Scientist: This site on a BrnT family toxin from a Nitrososphaerota archaeon mixes exposed hydrophobic side chains with arginines and histidines. How does a nanobody cover the greasy parts while accommodating the polar ones?

The target: MERLPAAASTPDGKKVTLTRDDWLHVRFRHPEVGNNPAALCKPSPHPDEIHQDRRGGHHALKRIDQRHFLVVIYEFAEGRGGLIRTAFIINEKRKKRRYRTP

The starting nanobody: QVQLQESGGGLVQAGGSLRLSCAASGRTSSIGAMGWFRQAPGKEREFVAAIDFISGTAYDADSVKGRFAISRDNAKNTVYLQMNSLKPEDTAVYYCAARLKDDSYDSPNPTEYWGQGTQVTVSS

Folding the sequences together gives this model.
Amino acid sequence: MERLPAAASTPDGKKVTLTRDDWLHVRFRHPEVGNNPAALCKPSPHPDEIHQDRRGGHHALKRIDQRHFLVVIYEFAEGRGGLIRTAFIINEKRKKRRYRTP
Amino acid sequence: QVQLQESGGGLVQAGGSLRLSCAASGRTSSIGAMGWFRQAPGKEREFVAAIDFISGTAYDADSVKGRFAISRDNAKNTVYLQMNSLKPEDTAVYYCAARLKDDSYDSPNPTEYWGQGTQVTVSS
Repeated sequence: MERLPAAASTPDGKKVTLTRDDWLHVRFRHPEVGNNPAALCKPSPHPDEIHQDRRGGHHALKRIDQRHFLVVIYEFAEGRGGLIRTAFIINEKRKKRRYRTP
Repeated sequence: QVQLQESGGGLVQAGGSLRLSCAASGRTSSIGAMGWFRQAPGKEREFVAAIDFISGTAYDADSVKGRFAISRDNAKNTVYLQMNSLKPEDTAVYYCAARLKDDSYDSPNPTEYWGQGTQVTVSS
């Protein structure tokens, strides 16, 4: 059973929320993440990698198996607080292409 | 370009059934999934069901589990939503949606397509 809204911390202690609307969009656009919205709250507190895009979105990556990462994107918008906007799964090859390796 | 056309909506008594259809046209070989959303008056749009074209896996919302079934005609670019045991709270405009095969890993502005919607009204 889905329990929304759900919330998580960021590594710097801020709060981000997964709203029902954003969760429903994730379910359609990236169904490979599964039916459990709590899973989308796991990467941001303790990511294996974190990257920031040009819009200020934070990409929290958490390895989920030998070849795959769960990516959760969160952002802070004026007047709306912190929001988890999307999530998807990538493989190692896609991760290297999409994100620069330190 | 992908165009989506819903059909099959209408008025039905509670406990009844309807079957919605969504036909895709245009560059349909690029479609990776199709699904259904609904929006009741004064409420936010919500997910109903989707089917992934690569794996064949169907997904549904808890509120419709056991009552609605999404299916795809393998020979056509058409998906169906079989709606059984309909309740007044199922009353909504039902929208078909499609996403492209590459959107699973893509940019913040992924491409998706929507139909114009079909009204389903369930009377008590």

Colleague: The structures here are modeled, so every effect on binding is a prediction. Numbering is sequential along each chain, with no antibody scheme. Initially, the binder's Phe37, Ala50, Ala97 and Arg99 surround Phe28 on a target helix.

Scientist: Take p.Asp106Glu + p.Glu112Leu, in CDR3. Asp106 has no steady partner, and Glu112 grazes the target's Phe28 and Arg29. Do these swaps weaken binding?

Colleague: No, predicted binding is stronger, and this becomes the baseline. The pose shifts, Glu106 reaching the target's Phe88 and forming a salt bridge with Arg98, while Leu112 rests against Phe28. Either charge pairing or hydrophobic cover could explain it.

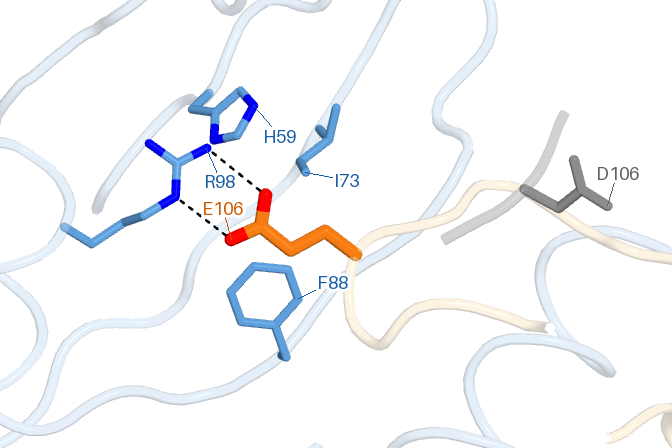
The p.Asp106Glu swap near target Phe88 and Arg98, old binder overlaid on the new pose, with the old side chain gray, the new orange and target residues blue. Throughout, dashed lines are the polar contacts of just the one model drawn; the text follows the consensus of the predictions, so the two can differ.

Scientist: What's the binding verdict on p.Ala33Ile + p.Arg99Ile + p.Ser107Pro? Ala33, in CDR1, touches the target's Phe28, Arg99 meets Phe28 and the like-charged Arg29, and Ser107's backbone hydrogen-bonds to His25.

Colleague: Favorable: stronger predicted binding, so all three stay. In a shifted pose, both isoleucines contact Phe28 and Arg29. Pro107 lies against the target's Ile73, Arg85 and Thr86, its backbone bonded to Arg55. Less repulsion and fuller packing probably help, though I can't divide the credit.

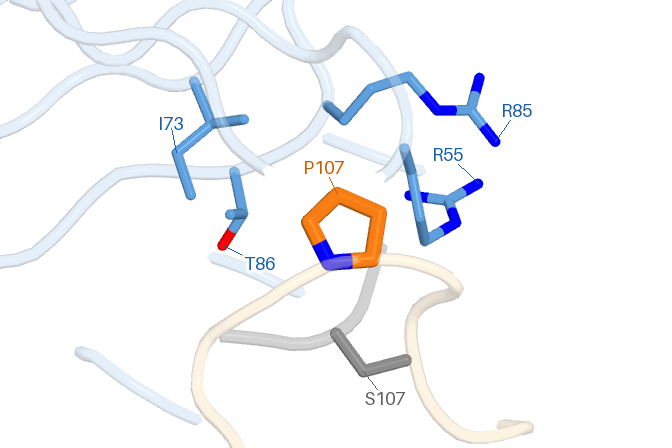
The p.Ser107Pro swap beside target Arg55, Ile73, Arg85 and Thr86.

Scientist: Leu112 leans on the target's Phe28. Is p.Leu112Tyr better, worse or a tie?

Colleague: Far worse, as modeled, so leucine stays. Tyrosine keeps Phe28 and hydrogen-bonds to the target's His25, but the pose moves. Binder Asp102 and Pro107 lose their backbone bonds to Arg29 and Arg55, suggesting that this baseline accommodates the ring at a cost elsewhere.

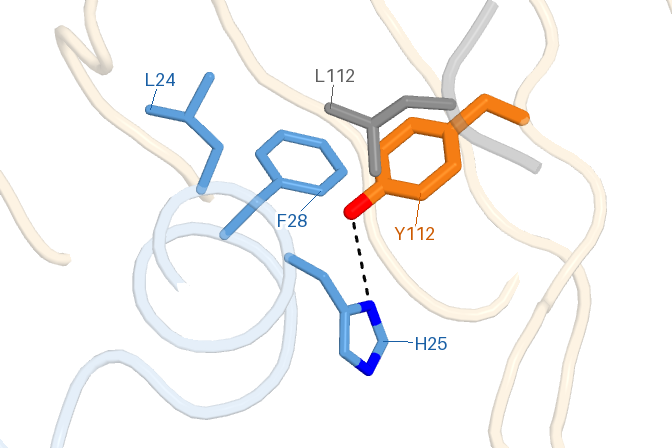
The p.Leu112Tyr swap near target Leu24, His25 and Phe28.

Scientist: What's the verdict on p.Ala97Met + p.Pro107Glu? Ala97 touches the target's Phe28, and Pro107 sits on the strand patch around Ile73.

Colleague: Unfavorable, with far weaker binding expected and no reliable pose. Methionine may crowd Phe28, or losing proline may loosen the loop.

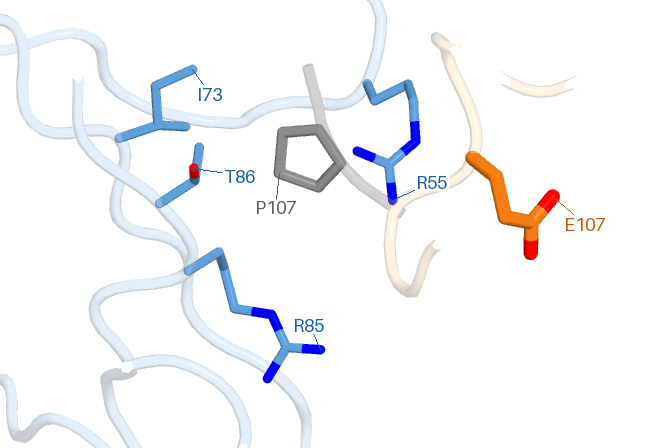
The p.Pro107Glu swap, overlaid on the earlier pose, near target Arg55, Ile73, Arg85 and Thr86.

Scientist: Does p.Ala98Asn + p.Pro107Tyr + p.Asn109Glu weaken binding? Ala98 brushes the target's Phe28, Pro107 covers that same patch, and Asn109 hydrogen-bonds to Asp22, His25 and the Arg85 backbone.

Colleague: Yes, the prediction is weaker, and the baseline holds. Asn98 still only brushes Phe28. Tyr107 hydrogen-bonds to the target's Glu75 and Arg85, and Glu109 forms a salt bridge with Arg29. These may not repay the loss of Asn109's original bonds or proline's rigidity.

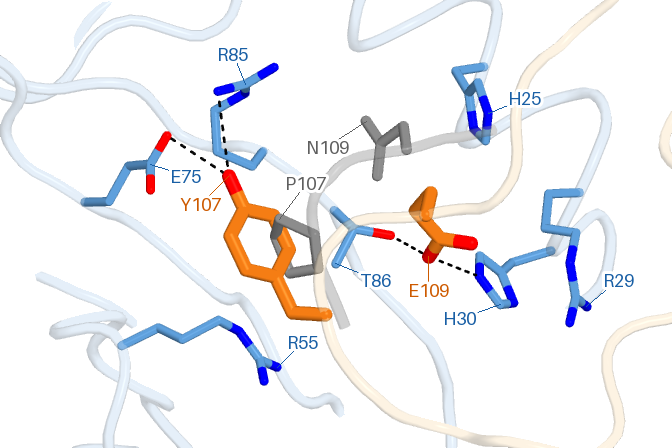
The p.Pro107Tyr + p.Asn109Glu swaps among target His25, Arg29, Glu75 and Arg85.

Scientist: And the binding verdict on p.Ile54Gly + p.Tyr59Trp + p.Leu112Tyr? In CDR2, Ile54 has no lasting contact and Tyr59 touches the target's Pro31. Leu112 still meets Phe28.

Colleague: Favorable: computed binding strengthens, giving a new baseline. Trp59 spans Phe28 and Pro31 and hydrogen-bonds to the target backbone at Arg27 and Phe28. Tyr112 bonds to His25, and Gly54 stays unengaged. Since Tyr112 alone was costly, its companions probably offset or accommodate it.

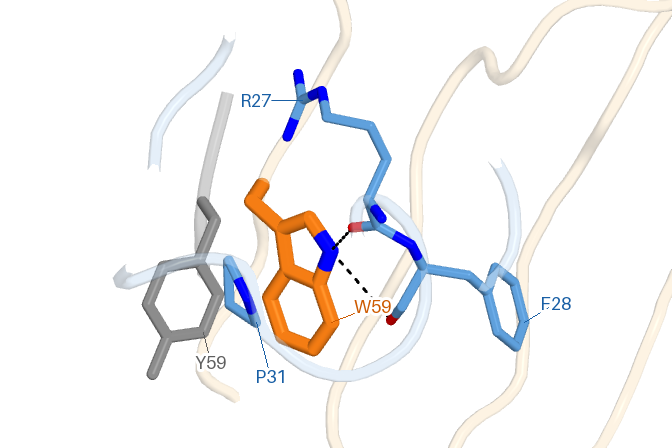
The p.Tyr59Trp swap beside target Arg27, Phe28 and Pro31.

Scientist: Lys101, in CDR3, has no steady hold on the target. How would you tag p.Lys101Pro?

Colleague: Better, by prediction, and it joins the baseline. Proline makes no steady contact either, but binder Asn109 regains bonds to the target's His25 and Arg85 backbone. A stiffer loop may position it better.

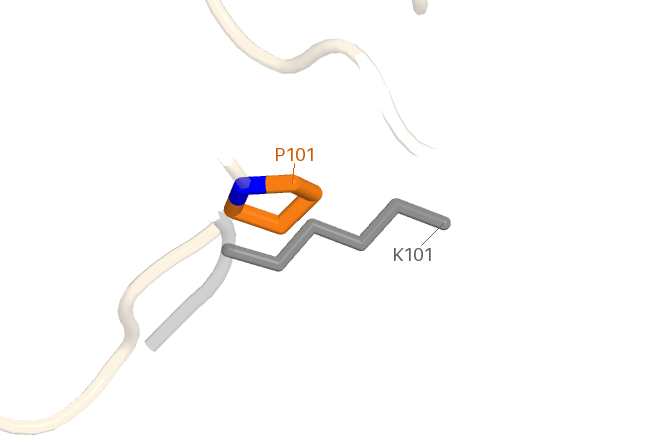
The p.Lys101Pro swap, with no target residue close enough to draw.

Scientist: Thr111 also lacks a steady partner. Your verdict on p.Thr111Ile?

Colleague: Unfavorable, with weaker modeled binding. Isoleucine finds no partner, while binder Asp102 and Pro107 lose their backbone bonds to the target. The effect looks indirect, perhaps through loop shape.

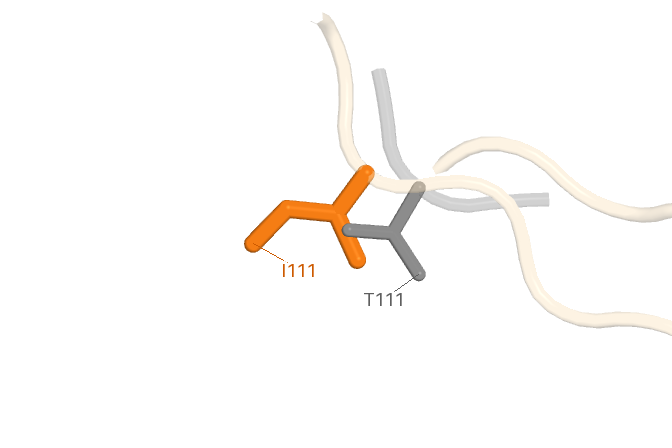
The p.Thr111Ile swap, with no target residue within drawing range.

Scientist: Does p.Ile99Glu + p.Tyr105Phe + p.Asn109Leu make a weaker binder? Ile99 covers the target's Phe28 and Arg29. Tyr105 nestles among Arg29, His30, Phe88 and Arg98 and hydrogen-bonds to Arg94. Asn109 bonds to Asp22, His25 and Arg85.

Colleague: Yes, far weaker in the prediction, without a credible pose. The design puts charge beside Phe28 and removes hydrogen-bonding groups, and either could be responsible.

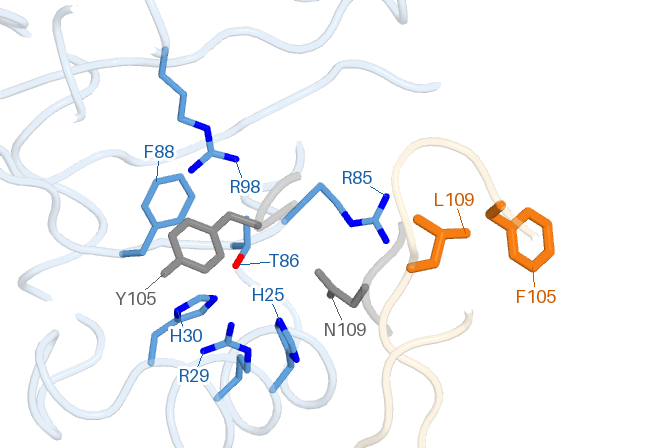
The p.Tyr105Phe + p.Asn109Leu swaps, overlaid on the earlier pose, near target His25, Arg29, His30 and Phe88.

Scientist: What's the binding verdict on p.Ile33Met + p.Ala50Asp + p.Pro107Gln? Ile33 and Ala50 border the target's Phe28, and Pro107 lies on the strand patch.

Colleague: Unfavorable: much weaker expected binding, and the pose is uncertain. Burying aspartate against an aromatic ring would be costly, though the other swaps may contribute.

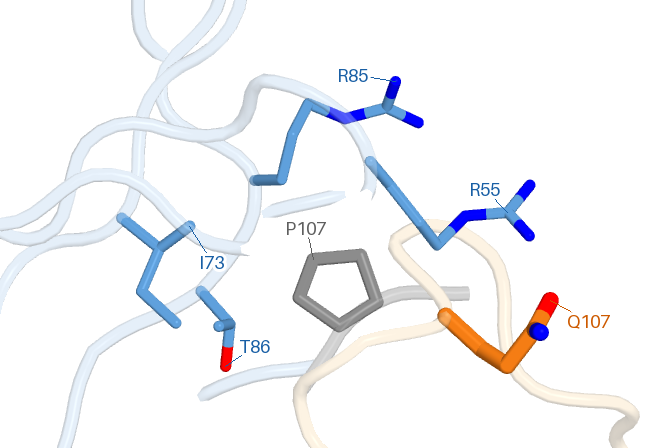
The p.Pro107Gln swap near target Arg55, Ile73, Arg85 and Thr86.

Scientist: Tag p.Trp59Tyr + p.Pro110Tyr + p.Tyr112Ile for me. Trp59 holds the target's Arg27 backbone, Phe28 and Pro31. Pro110 touches His25, and Tyr112 meets both His25 and Phe28.

Colleague: Far worse, as computed. Tyr59 retains only Pro31, while Tyr110 and Ile112 just rest against His25. The likely cost is lost cover on Phe28, along with the hydrogen bonds from positions 59 and 112.

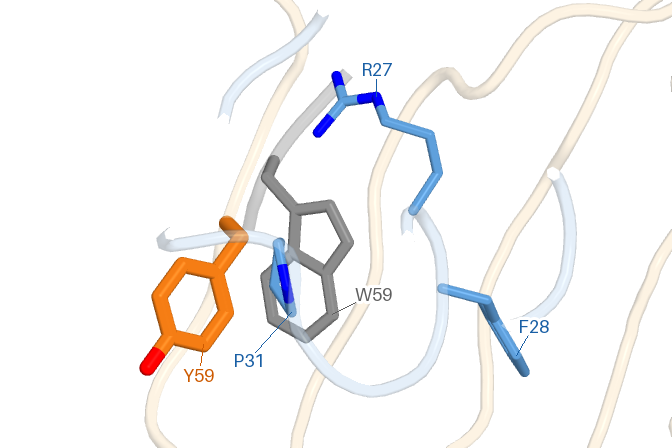
The p.Trp59Tyr swap beside target Arg27, Phe28 and Pro31.

Scientist: What about p.Ala97Leu + p.Tyr105His + p.Asn109Lys? Ala97 adjoins the target's Phe28, Tyr105 reaches Phe88 and Arg94, and Asn109 bonds to Asp22 and His25.

Colleague: Unfavorable, with far weaker predicted binding and no dependable pose. Leucine may be too bulky there, and lysine brings positive charge toward an arginine-rich surface.

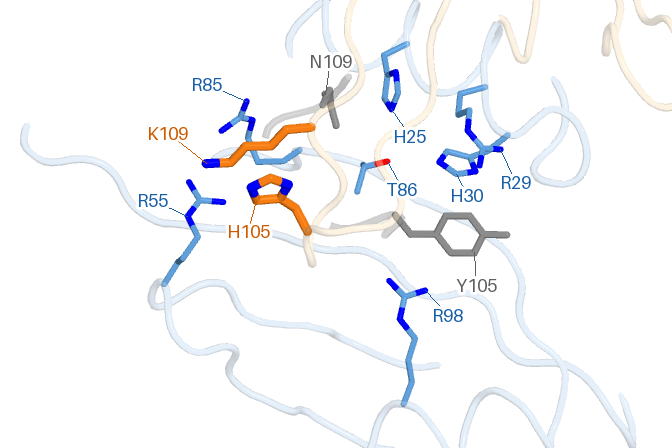
The p.Tyr105His + p.Asn109Lys swaps, overlaid on the earlier pose, near target His25, Arg29, Arg85 and Arg98.

Scientist: Is binding weaker with p.Ile33Ala + p.Ser104Asn + p.Tyr112Lys? Ile33 and Tyr112 both contact the target's Phe28, and Ser104's backbone bonds to Arg98.

Colleague: Yes, much weaker as modeled, and no placement is convincing. Stripping hydrophobic surface from around Phe28 is a plausible cause.

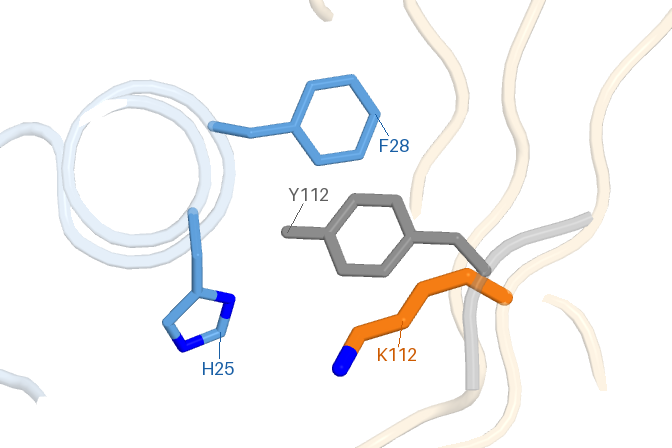
The p.Tyr112Lys swap, overlaid on the earlier pose, beside target His25 and Phe28.

Scientist: Your binding verdict on p.Ile33Arg + p.Pro107Gly? Ile33 lies against the target's Phe28 and Arg29, and Pro107 against Ile73, Arg85 and Thr86.

Colleague: Unfavorable: far weaker, by prediction. Arg33 hydrogen-bonds to the backbone of Phe28 and Arg29 but sits near Arg29's positive charge. Gly107 leaves the strand patch and bonds to His25. Repulsion and lost packing probably outweigh the new bonds.

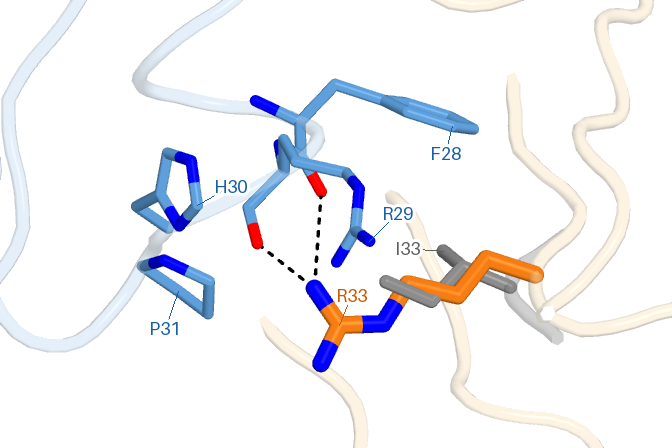
The p.Ile33Arg swap near target Phe28, Arg29, His30 and Pro31.

Scientist: Leu100, in CDR3, has no persistent target contact. Better, worse or a tie for p.Leu100Gly?

Colleague: Worse, in the model. Gly100 gains a backbone bond to the target's Arg29, but binder Asp102 loses its own, and Asn109 releases Asp22. Glycine may leave the loop too flexible.

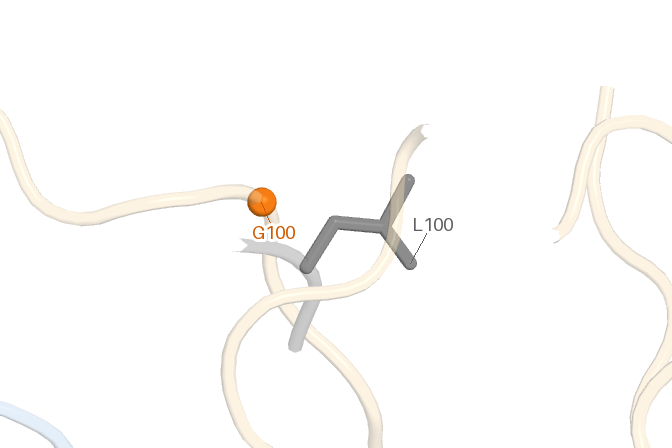
The p.Leu100Gly swap, with no target residue near enough to draw.

Scientist: What's the verdict on p.Trp59Tyr alone? Trp59 covers the target's Phe28 and Pro31 and bonds to the Arg27 backbone.

Colleague: Unfavorable, with far weaker computed binding and no trustworthy pose. This isolates tryptophan's importance in this baseline. Tyrosine presumably cannot match the indole's breadth or the placement of its hydrogen-bond donor.

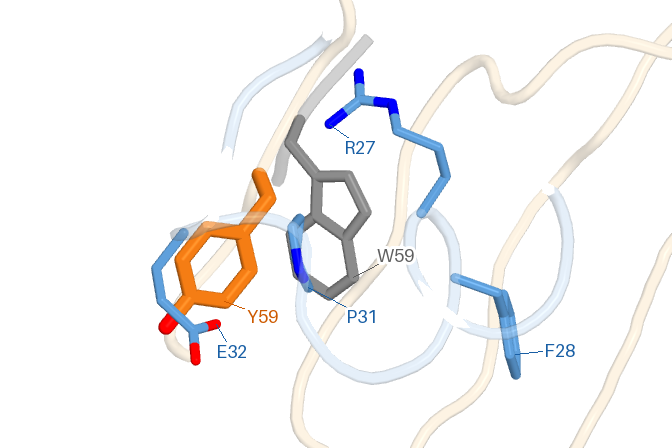
The p.Trp59Tyr swap near target Arg27, Phe28, Pro31 and Glu32.

Scientist: Does p.Ile99His + p.Pro107Gly + p.Tyr112Ile weaken binding? Ile99 and Tyr112 flank the target's Phe28, and Pro107 occupies the strand patch.

Colleague: Yes, it's predicted to be far weaker, with the pose unresolved. The design may disturb both regions at once, so no single swap takes the blame.

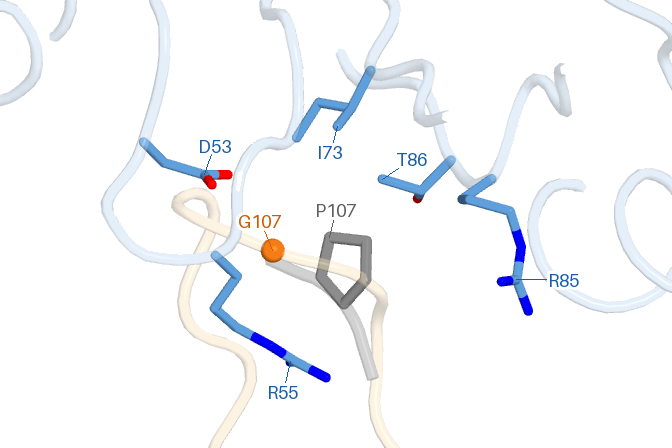
The p.Pro107Gly swap near target Arg55, Ile73, Arg85 and Thr86.

Scientist: Which design comes out best overall?

Colleague: The baseline reached with p.Lys101Pro. It carries p.Ala33Ile + p.Ile54Gly + p.Tyr59Trp + p.Arg99Ile + p.Lys101Pro + p.Asp106Glu + p.Ser107Pro + p.Glu112Tyr. Its modeled interface is confident, and its predicted binding is far better than the start's.

Its sequence: QVQLQESGGGLVQAGGSLRLSCAASGRTSSIGIMGWFRQAPGKEREFVAAIDFGSGTAWDADSVKGRFAISRDNAKNTVYLQMNSLKPEDTAVYYCAAILPDDSYEPPNPTYYWGQGTQVTVSS

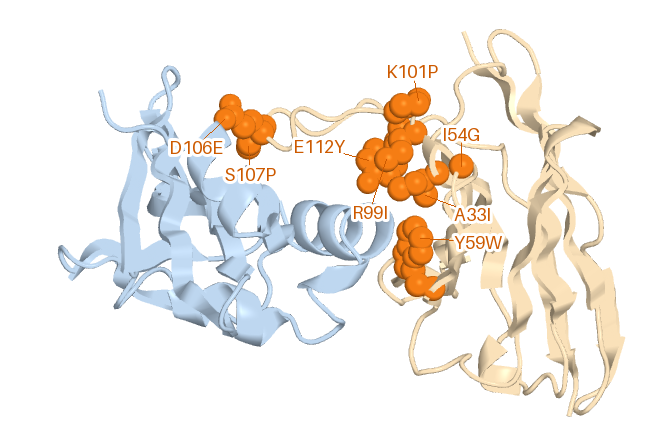
The final complex, target pale blue and binder pale orange, with side chains that differ from the start as orange spheres.

Scientist: So what does this target want?

Colleague: The predictions favor a hydrophobic enclosure for its Phe28, built from the binder's Ile33, Phe37, Phe47, Trp59 and Ile99, with small alanines at 50 and 97. Trp59 has the most direct support. Tyr112 adds cover and a bond to the target's His25, but its value depends on the accompanying swaps.

In CDR3, they favor Pro107 on the strand patch, Tyr105's ring and hydroxyl near the target's Phe88 and Arg94, and a neutral, polar Asn109 by Asp22 and His25. Those preferences come from combined swaps and are less certain. Single swaps support the binder's Leu100, Pro101 and Thr111, probably for loop shape.

The predictions argue against charge beside the target's Phe28, positive groups near its Arg29, and glycine at binder positions 100 or 107. They also discourage chasing a new hydrogen bond at the expense of the contacts already holding the loop.